Researcher: The target is a DUF2945 domain-containing protein from Pseudomonas.

Target sequence: MSSKYKVGDAVRWNSEAGVIRGKVTQVHTRDVEFAGRTRHCSSDEPQYEVKSDKTGHLAMHREDALDRD

Starting binder: MDDELEIAIIELDNMVLDGDDLSGEEFTQDQVDIMADALVEIERAGRKSPKARRAFIRIRRSIRRFFFRRARYPLYQEFLRKFRRRRREARRR

A model of the two together, with the target as the first chain:
């Protein structure tokens, strides 16, 4: 398995207004439409769909933007 | 951070702060609308705390930088028109 995070992992990321905590809901290894834009994904460079613990809102992040929570 | 601010930041990050390659991709009017709505909410939150005000300033700068790096000045003008209209409407209570 080449991805660092898997579905269900607790993660956090930094925003301009503070740390946001959430859980991985999908790991994308192929191009996907998200928020009206194409996100370029591959097995070598996956992107992680994450759901905020606080608001339930979905975000998409590359591996290097996330930390284990 | 309040829920409305978090949602607005996530929506903008999803559109502009991925940081990279939008080559060939066209922004829709709906996406510009979403950006304008989110920035109004972030500005509103900025009146409530210094931290939120700093976030608003940085995000506004990031949005401008994003459009200028892509040579998308007409679309940036459209975004500003939508933002200013919404801000004006919000001030009417």
């Amino acid at each position: 398995m080449s991805s660092k995070y898997k579905v269900g992992d607790a993660v956090r990321w930094n925003s301009e207004a503070g740390v946001i905590r959430g859980k991985v809901t999908q790991v994308h290894t192929r191009d996907v439409e998200f928020a009206g834009r194409t996100r370029h994904c591959s097995s070598d460079e996956p992107q992680y769909e994450v759901k905020s613990d606080k608001t339930g809102h979905l975000a998409m992040h590359r591996e290097d933007a996330l930390d284990r929570d | 951070m309040d829920d409305e601010l978090e949602i607005a930041i996530i929506e903008l990050d999803n559109m502009v702060l991925d940081g990279d390659d939008l080559s060939g991709e066209e922004f829709t009017q709906d996406q510009v609308d979403i950006m304008a709505d989110a920035l109004v909410e972030i500005e509103r939150a900025g009146r409530k705390s210094p931290k939120a005000r700093r976030a608003f300033i940085r995000i506004r700068r990031s949005i401008r930088r994003f459009f200028f790096r892509r040579a998308r000045y007409p679309l940036y003008q459209e975004f500003l028109r939508k933002f200013r209209r919404r801000r004006r409407e919000a001030r009417r209570r």

Modeller: Every structure and change in binding here is predicted rather than measured.

Researcher: Does D3L/E6I/F27Y tend to improve or spoil binding?

Modeller: It is predicted to spoil it badly. In the starting binder, our baseline, Asp3 on helix 1 forms a salt bridge with target Lys54, and Glu6 hydrogen-bonds to target Ser52 and Thr55. The binder's loop residue Phe27 only grazes target Arg37. The variant has no reliable pose, perhaps because leucine and isoleucine cannot make those polar links.

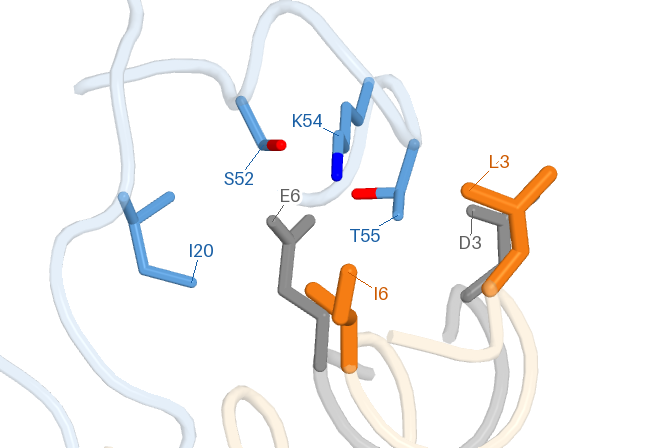
E6I and D3L, with old side chains gray, new ones orange, and target Ile20, Ser52, Lys54 and Thr55 blue. The close-ups each come from a single predicted structure, whose polar contacts are dashed; some don't hold up in repeat predictions, and the text doesn't count them.

Researcher: After I7M/Q31M, how well does the binder bind?

Modeller: Far less well, by prediction. Met7 rests against target Thr55 and His57 as isoleucine does, but Met31 on helix 2 cannot make glutamine's hydrogen bond to the backbone of target Gly36. Binder Glu11 also loses target His57, so the damage may be spread out.

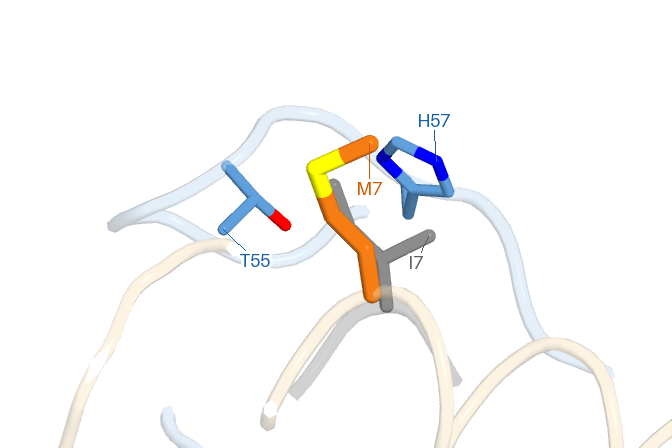
I7M beside target Thr55 and His57.

Researcher: Is D2L/D21Y expected to keep, gain or lose binding?

Modeller: It is expected to lose a great deal. Both are loop substitutions: position 2 still just brushes target Lys54, while Tyr21 gains packing against target Arg37. Binder Met1 and Glu11 lose some packing, but the contacts hardly explain so large a drop.

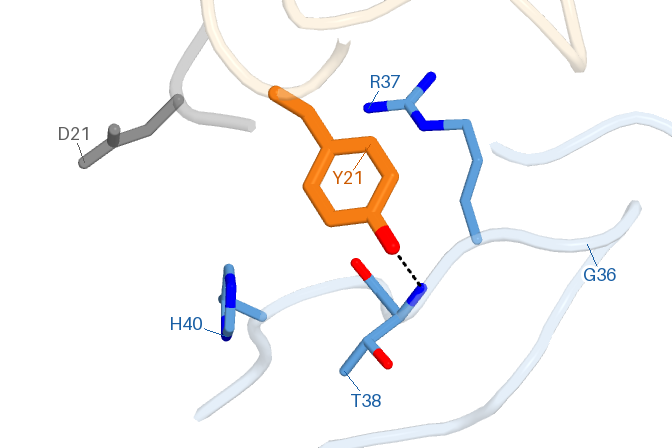
D21Y beside target Gly36, Arg37, Thr38 and His40.

Researcher: Does M1Q/E6Q improve or spoil binding?

Modeller: It spoils predicted binding. Binder Met1 lies against target Ala17 and Gly18, whereas Gln1 finds no lasting contact. Gln6 keeps glutamate's hydrogen bonds, so the cost may come from the loosened terminus, the missing charge or binder Glu11 losing target His57.

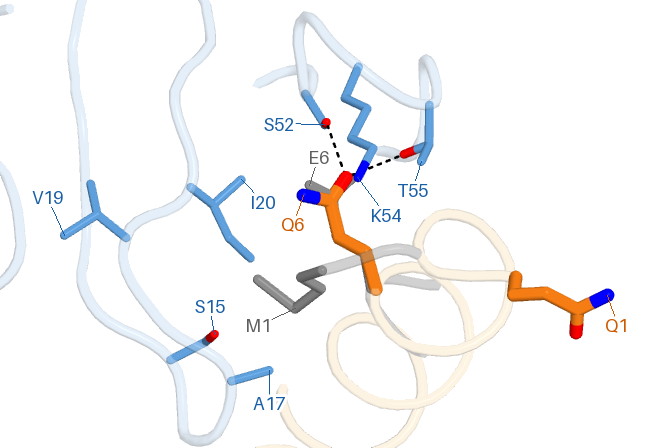
E6Q and M1Q with target Ala17, Ile20, Ser52, Lys54 and Thr55.

Researcher: How well does it bind after M1E/A55N?

Modeller: Much less well, the prediction says. Glu1 gives up methionine's contacts. On helix 3, Asn55 trades alanine's packing against target Glu16 and Ala17 for a hydrogen bond to the Glu16 backbone. The patch around target Ala17 may prefer nonpolar partners.

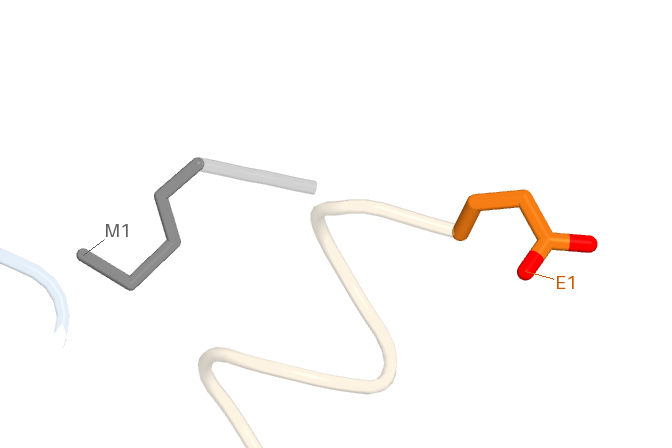
M1E, with the old binder laid onto the new pose.

Researcher: Should E6H/D18L keep, gain or lose binding?

Modeller: A large loss is predicted, with no dependable placement. Histidine may not reproduce binder Glu6's hydrogen bonds, and leucine cannot replace the salt bridge from loop residue Asp18 to target Arg39.

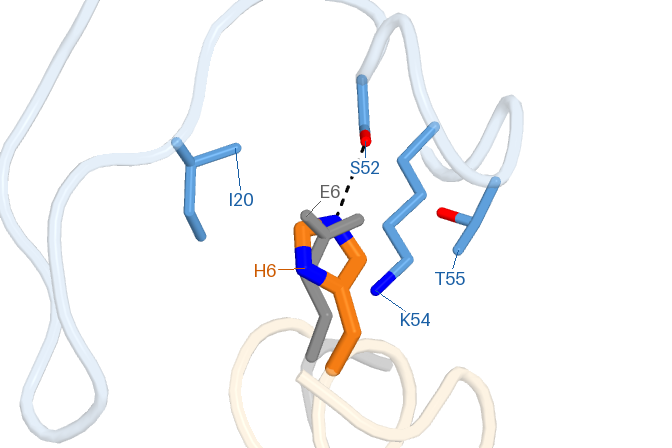
E6H beside target Ile20, Ser52, Lys54 and Thr55.

Researcher: Does E6P/I7L/R58L tend to help or harm binding?

Modeller: It greatly harms modelled binding and leaves the pose uncertain. Proline removes binder Glu6's hydrogen-bonding group and may distort helix 1, Leu7 reshapes a side chain facing target His57, and Leu58 on helix 3 cannot form arginine's salt bridge to target Glu16.

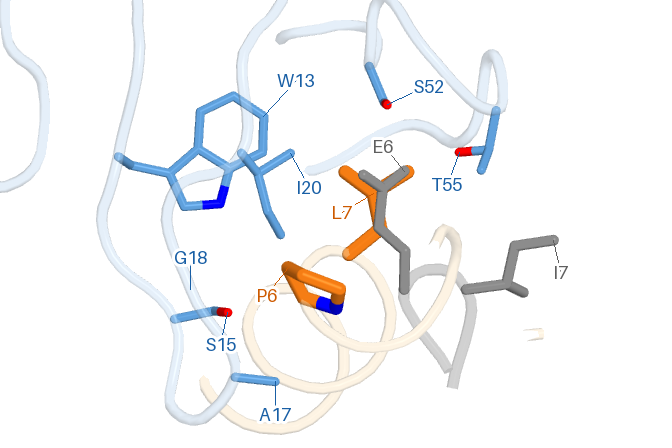
E6P and I7L laid onto the earlier design's pose, with target Ala17, Ile20, Ser52 and Thr55.

Researcher: After I7V/N14S, how well does it bind?

Modeller: It is expected to bind far less well, and no clear pose emerges. Binder Asn14, on helix 1, sits against target Phe34 and hydrogen-bonds to the backbone of target Leu58 and Met60. Serine may be too short to do this, though valine also trims a packing side chain.

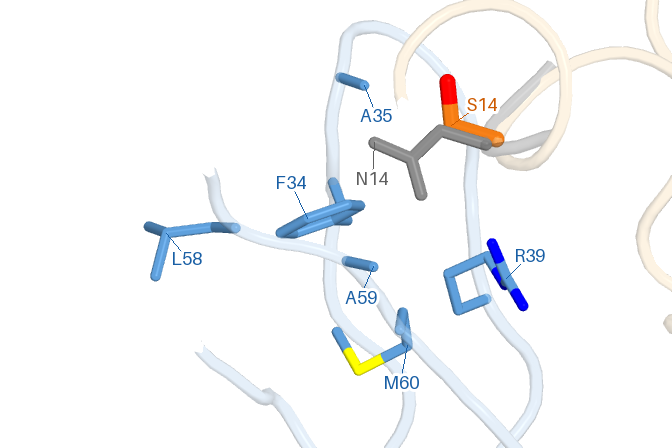
N14S beside target Phe34, Arg39, Leu58 and Met60.

Researcher: Is D3E/E6Y/N14W likely to keep, gain or lose binding?

Modeller: It is predicted to lose heavily. Glu3 preserves the charge, but bulky rings replace binder Glu6 and Asn14, which both make well-placed hydrogen bonds. Without a trustworthy pose, poor fit remains an inference.

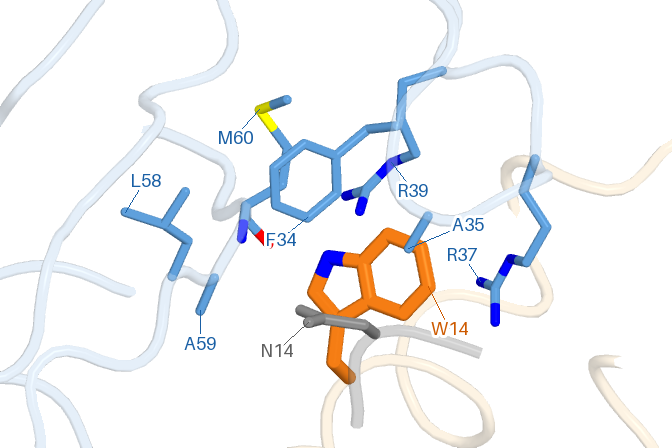
N14W beside target Phe34, Arg37, Arg39, Leu58 and Met60.

Researcher: Does D3E/E6N/R58F improve or spoil binding?

Modeller: It severely spoils predicted binding, and the complex is unresolved. Glu3 stays acidic, but Asn6 may fall short of target Ser52 and Thr55, and Phe58 has no charge to pair with target Glu16.

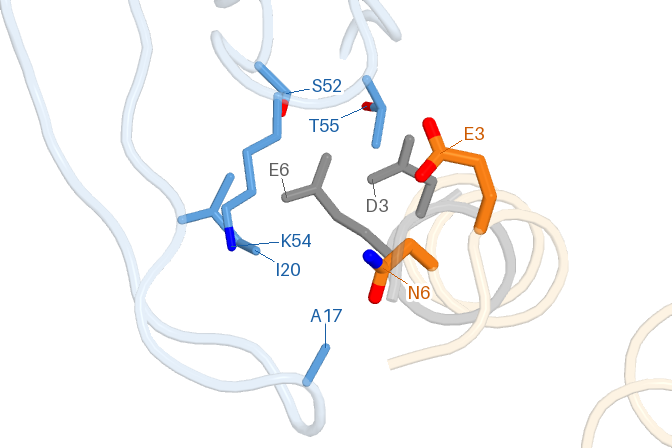
E6N and D3E beside target Ile20, Ser52, Lys54 and Thr55.

Researcher: How well does it bind after D3Y/E11N?

Modeller: About as well as before, by prediction, so the baseline stays. Tyr3 replaces the salt bridge with packing against target Lys54 and still meets Thr55. Asn11 loses glutamate's hydrogen bond to target His57. Either these polar links are dispensable or the new packing offsets their loss.

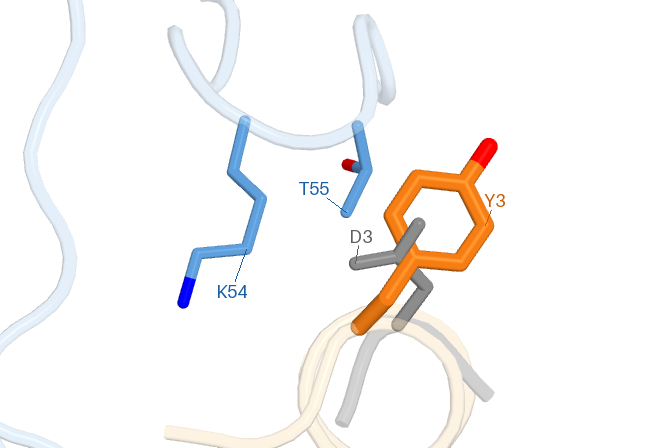
D3Y beside target Lys54 and Thr55.

Researcher: Is I9W/E25Q/R58N expected to keep, gain or lose binding?

Modeller: It is expected to lose binding. On helix 1, Trp9 contacts target Ser15 and Glu16 instead of Ala17. In the loop, Gln25 drops a hydrogen bond to target Thr38, while Asn58 gives up the salt bridge to target Glu16. Any of these could contribute.

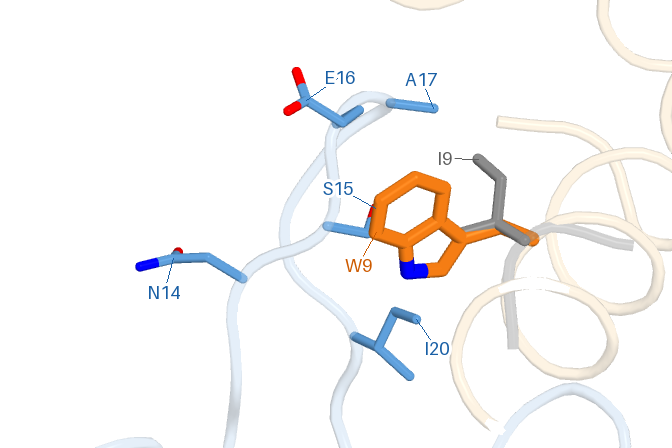
I9W beside target Ser15, Glu16 and Ala17.

Researcher: Does D20E/E26Q tend to improve or spoil binding?

Modeller: It improves predicted binding and becomes the baseline. Neither loop residue grips the target: position 20 shifts from skimming target Arg62 to skimming His40, and position 26 still has no lasting contact. Elsewhere, binder Asp21 gains a backbone hydrogen bond with target His40 and binder Leu22 settles against target Arg39, though binder Gln31 loses its bond to target Gly36. The benefit may come indirectly, from a repositioned loop.

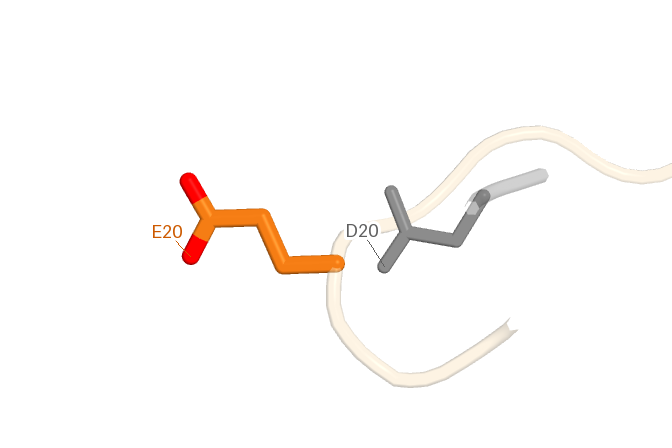
D20E, with the old binder laid onto the new pose.

Researcher: After S23Y/R58Y on that baseline, how well does it bind?

Modeller: Less well, the prediction says. Binder Ser23, in the loop, hydrogen-bonds with target Arg37, Thr38 and His40, whereas tyrosine only leans on His40. Tyr58 keeps its packing against target Glu16 but loses the salt bridge. Aromatic packing seems a poor exchange for these polar links.

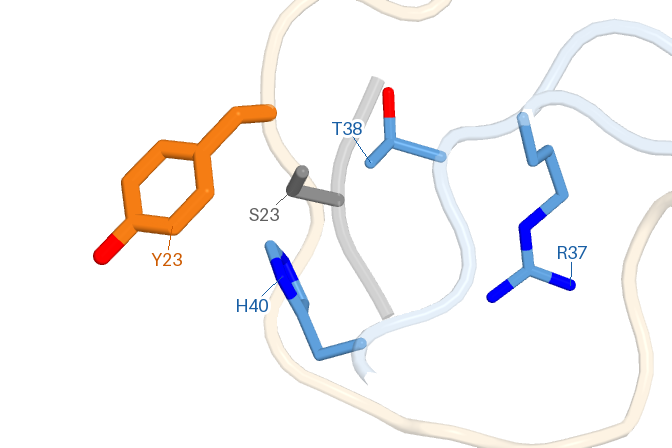
S23Y beside target Arg37, Thr38 and His40.

Researcher: Should M15L/Q31D keep, gain or lose binding?

Modeller: A large loss is predicted. Leu15, on helix 1, keeps methionine's backbone hydrogen bond to target Arg37, and Asp31 turns a glancing contact into a salt bridge with that arginine. However, binder Asp21 and Leu22 lose their holds on target His40 and Arg39. The added charge pair may come at the loop's expense.

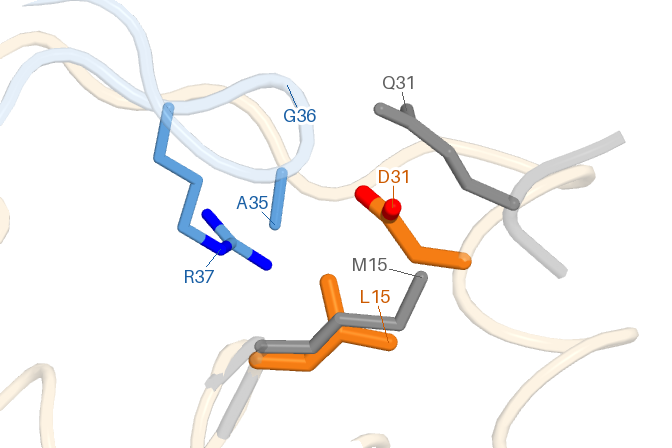
M15L and Q31D beside target Ala35, Gly36 and Arg37.

Researcher: Does E6Q/I7V/L17M help or harm binding?

Modeller: It sharply harms computed binding. Gln6 and Val7 retain their predecessors' contacts, but loop residue 17 abandons a backbone hydrogen bond to target Arg37 and lies against target Glu16. Binder Asp21 and Leu22 again lose their holds, suggesting a displaced loop, though the helix substitutions may also cost something.

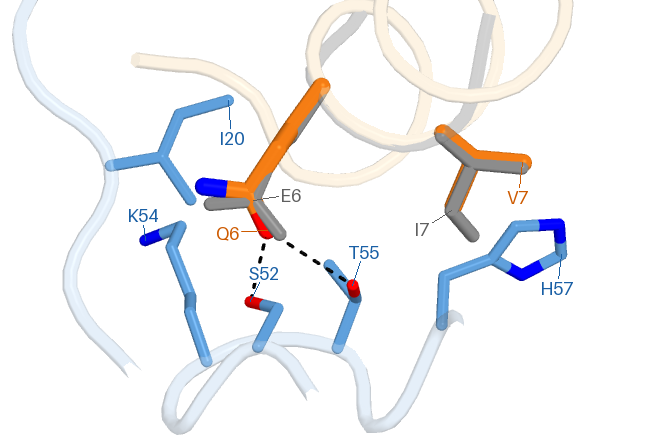
E6Q and I7V beside target Ile20, Ser52, Thr55 and His57.

Researcher: How well does it bind after E6R/N14S/L17V?

Modeller: Far less well in the prediction, with no convincing pose. Arg6 puts a positive charge near target Lys54, Ser14 shortens a side chain that reaches the target backbone, and branched Val17 could alter the loop by target Arg37. Their effects cannot be separated.

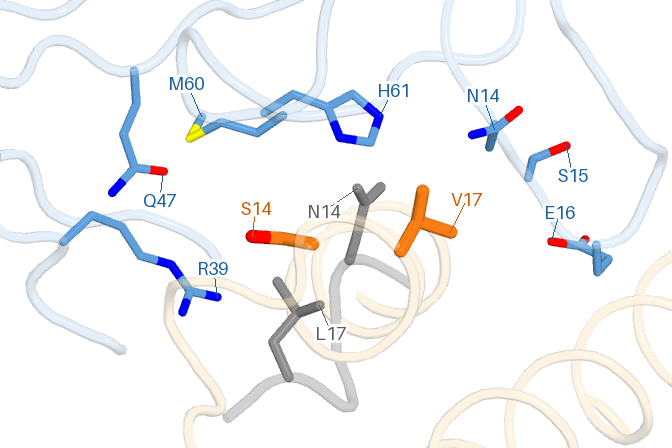
N14S and L17V with target Glu16, Arg39, Met60 and His61.

Researcher: Is M15L/K51L/S62R expected to keep, gain or lose binding?

Modeller: It is expected to gain binding, and becomes the baseline. Leu15 keeps its backbone bond and adds packing against target Arg37. On helix 3, Leu51 meets target Ala17 as lysine does, perhaps suiting that nonpolar residue better. Binder Arg62 just reaches target Glu16, where serine makes no steady contact.

The loop also changes partners: binder Leu17 packs against target Arg37 and Arg39, and binder Glu20 forms a salt bridge with the target's Arg62, while backbone bonds to target Thr38 and His40 disappear. No single substitution earns the credit, and M15L also appears in the unfavorable pairing with Q31D.

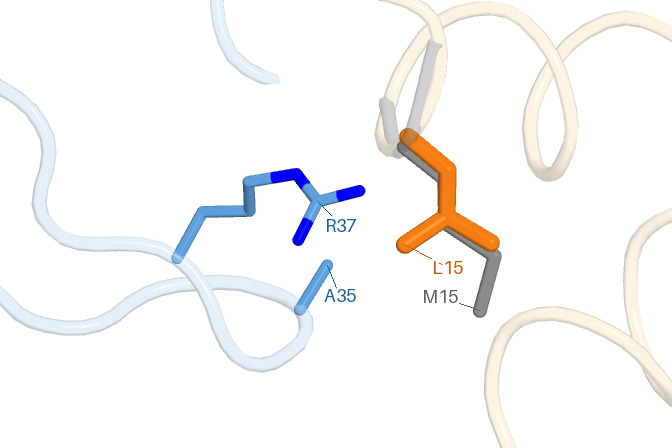
M15L beside target Ala35 and Arg37.

Researcher: Which design is best overall?

Modeller: The one carrying M15L/D20E/E26Q/K51L/S62R. It is predicted to bind far better than the start, with a confidently modelled interface.

Final binder: MDDELEIAIIELDNLVLDGEDLSGEQFTQDQVDIMADALVEIERAGRKSPLARRAFIRIRRRIRRFFFRRARYPLYQEFLRKFRRRRREARRR

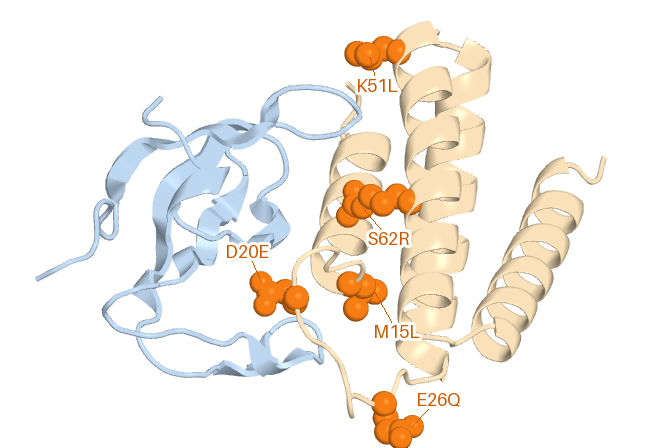
The final complex, with the target pale blue, the binder pale orange and side chains that differ from the start as orange spheres.

Researcher: What does this target want from a binder?

Modeller: The predictions favor a first helix with two polar anchors: Glu6 for target Ser52 and Thr55, and Asn14 for target Phe34 and the Leu58 backbone. Between them, binder Ile7 and Ile10 supply nonpolar packing across target Ile20, Thr55, His57 and Ala59. Binder positions 3 and 11 appear more tolerant.

They also favor nonpolar side chains around target Glu16 and Ala17, from binder Met1, Leu5, Ile9, Leu51, Ala55 and Ile59, with Arg58 beside the glutamate. Target Arg37 is surrounded by binder Leu15, Leu17, Leu22 and Phe27 and hydrogen-bonded by Gln31, while the acidic binder Glu20 reaches target Arg62.

The predictions argue against replacing binder Glu6 or Asn14, making position 1 polar, removing Arg58's charge, or swapping Gln31 for methionine or aspartate. Each of those substitutions comes with others, so these cautions rest on recurring patterns. A new salt bridge or aromatic contact is no assurance of better predicted binding, especially when existing contacts are lost with it.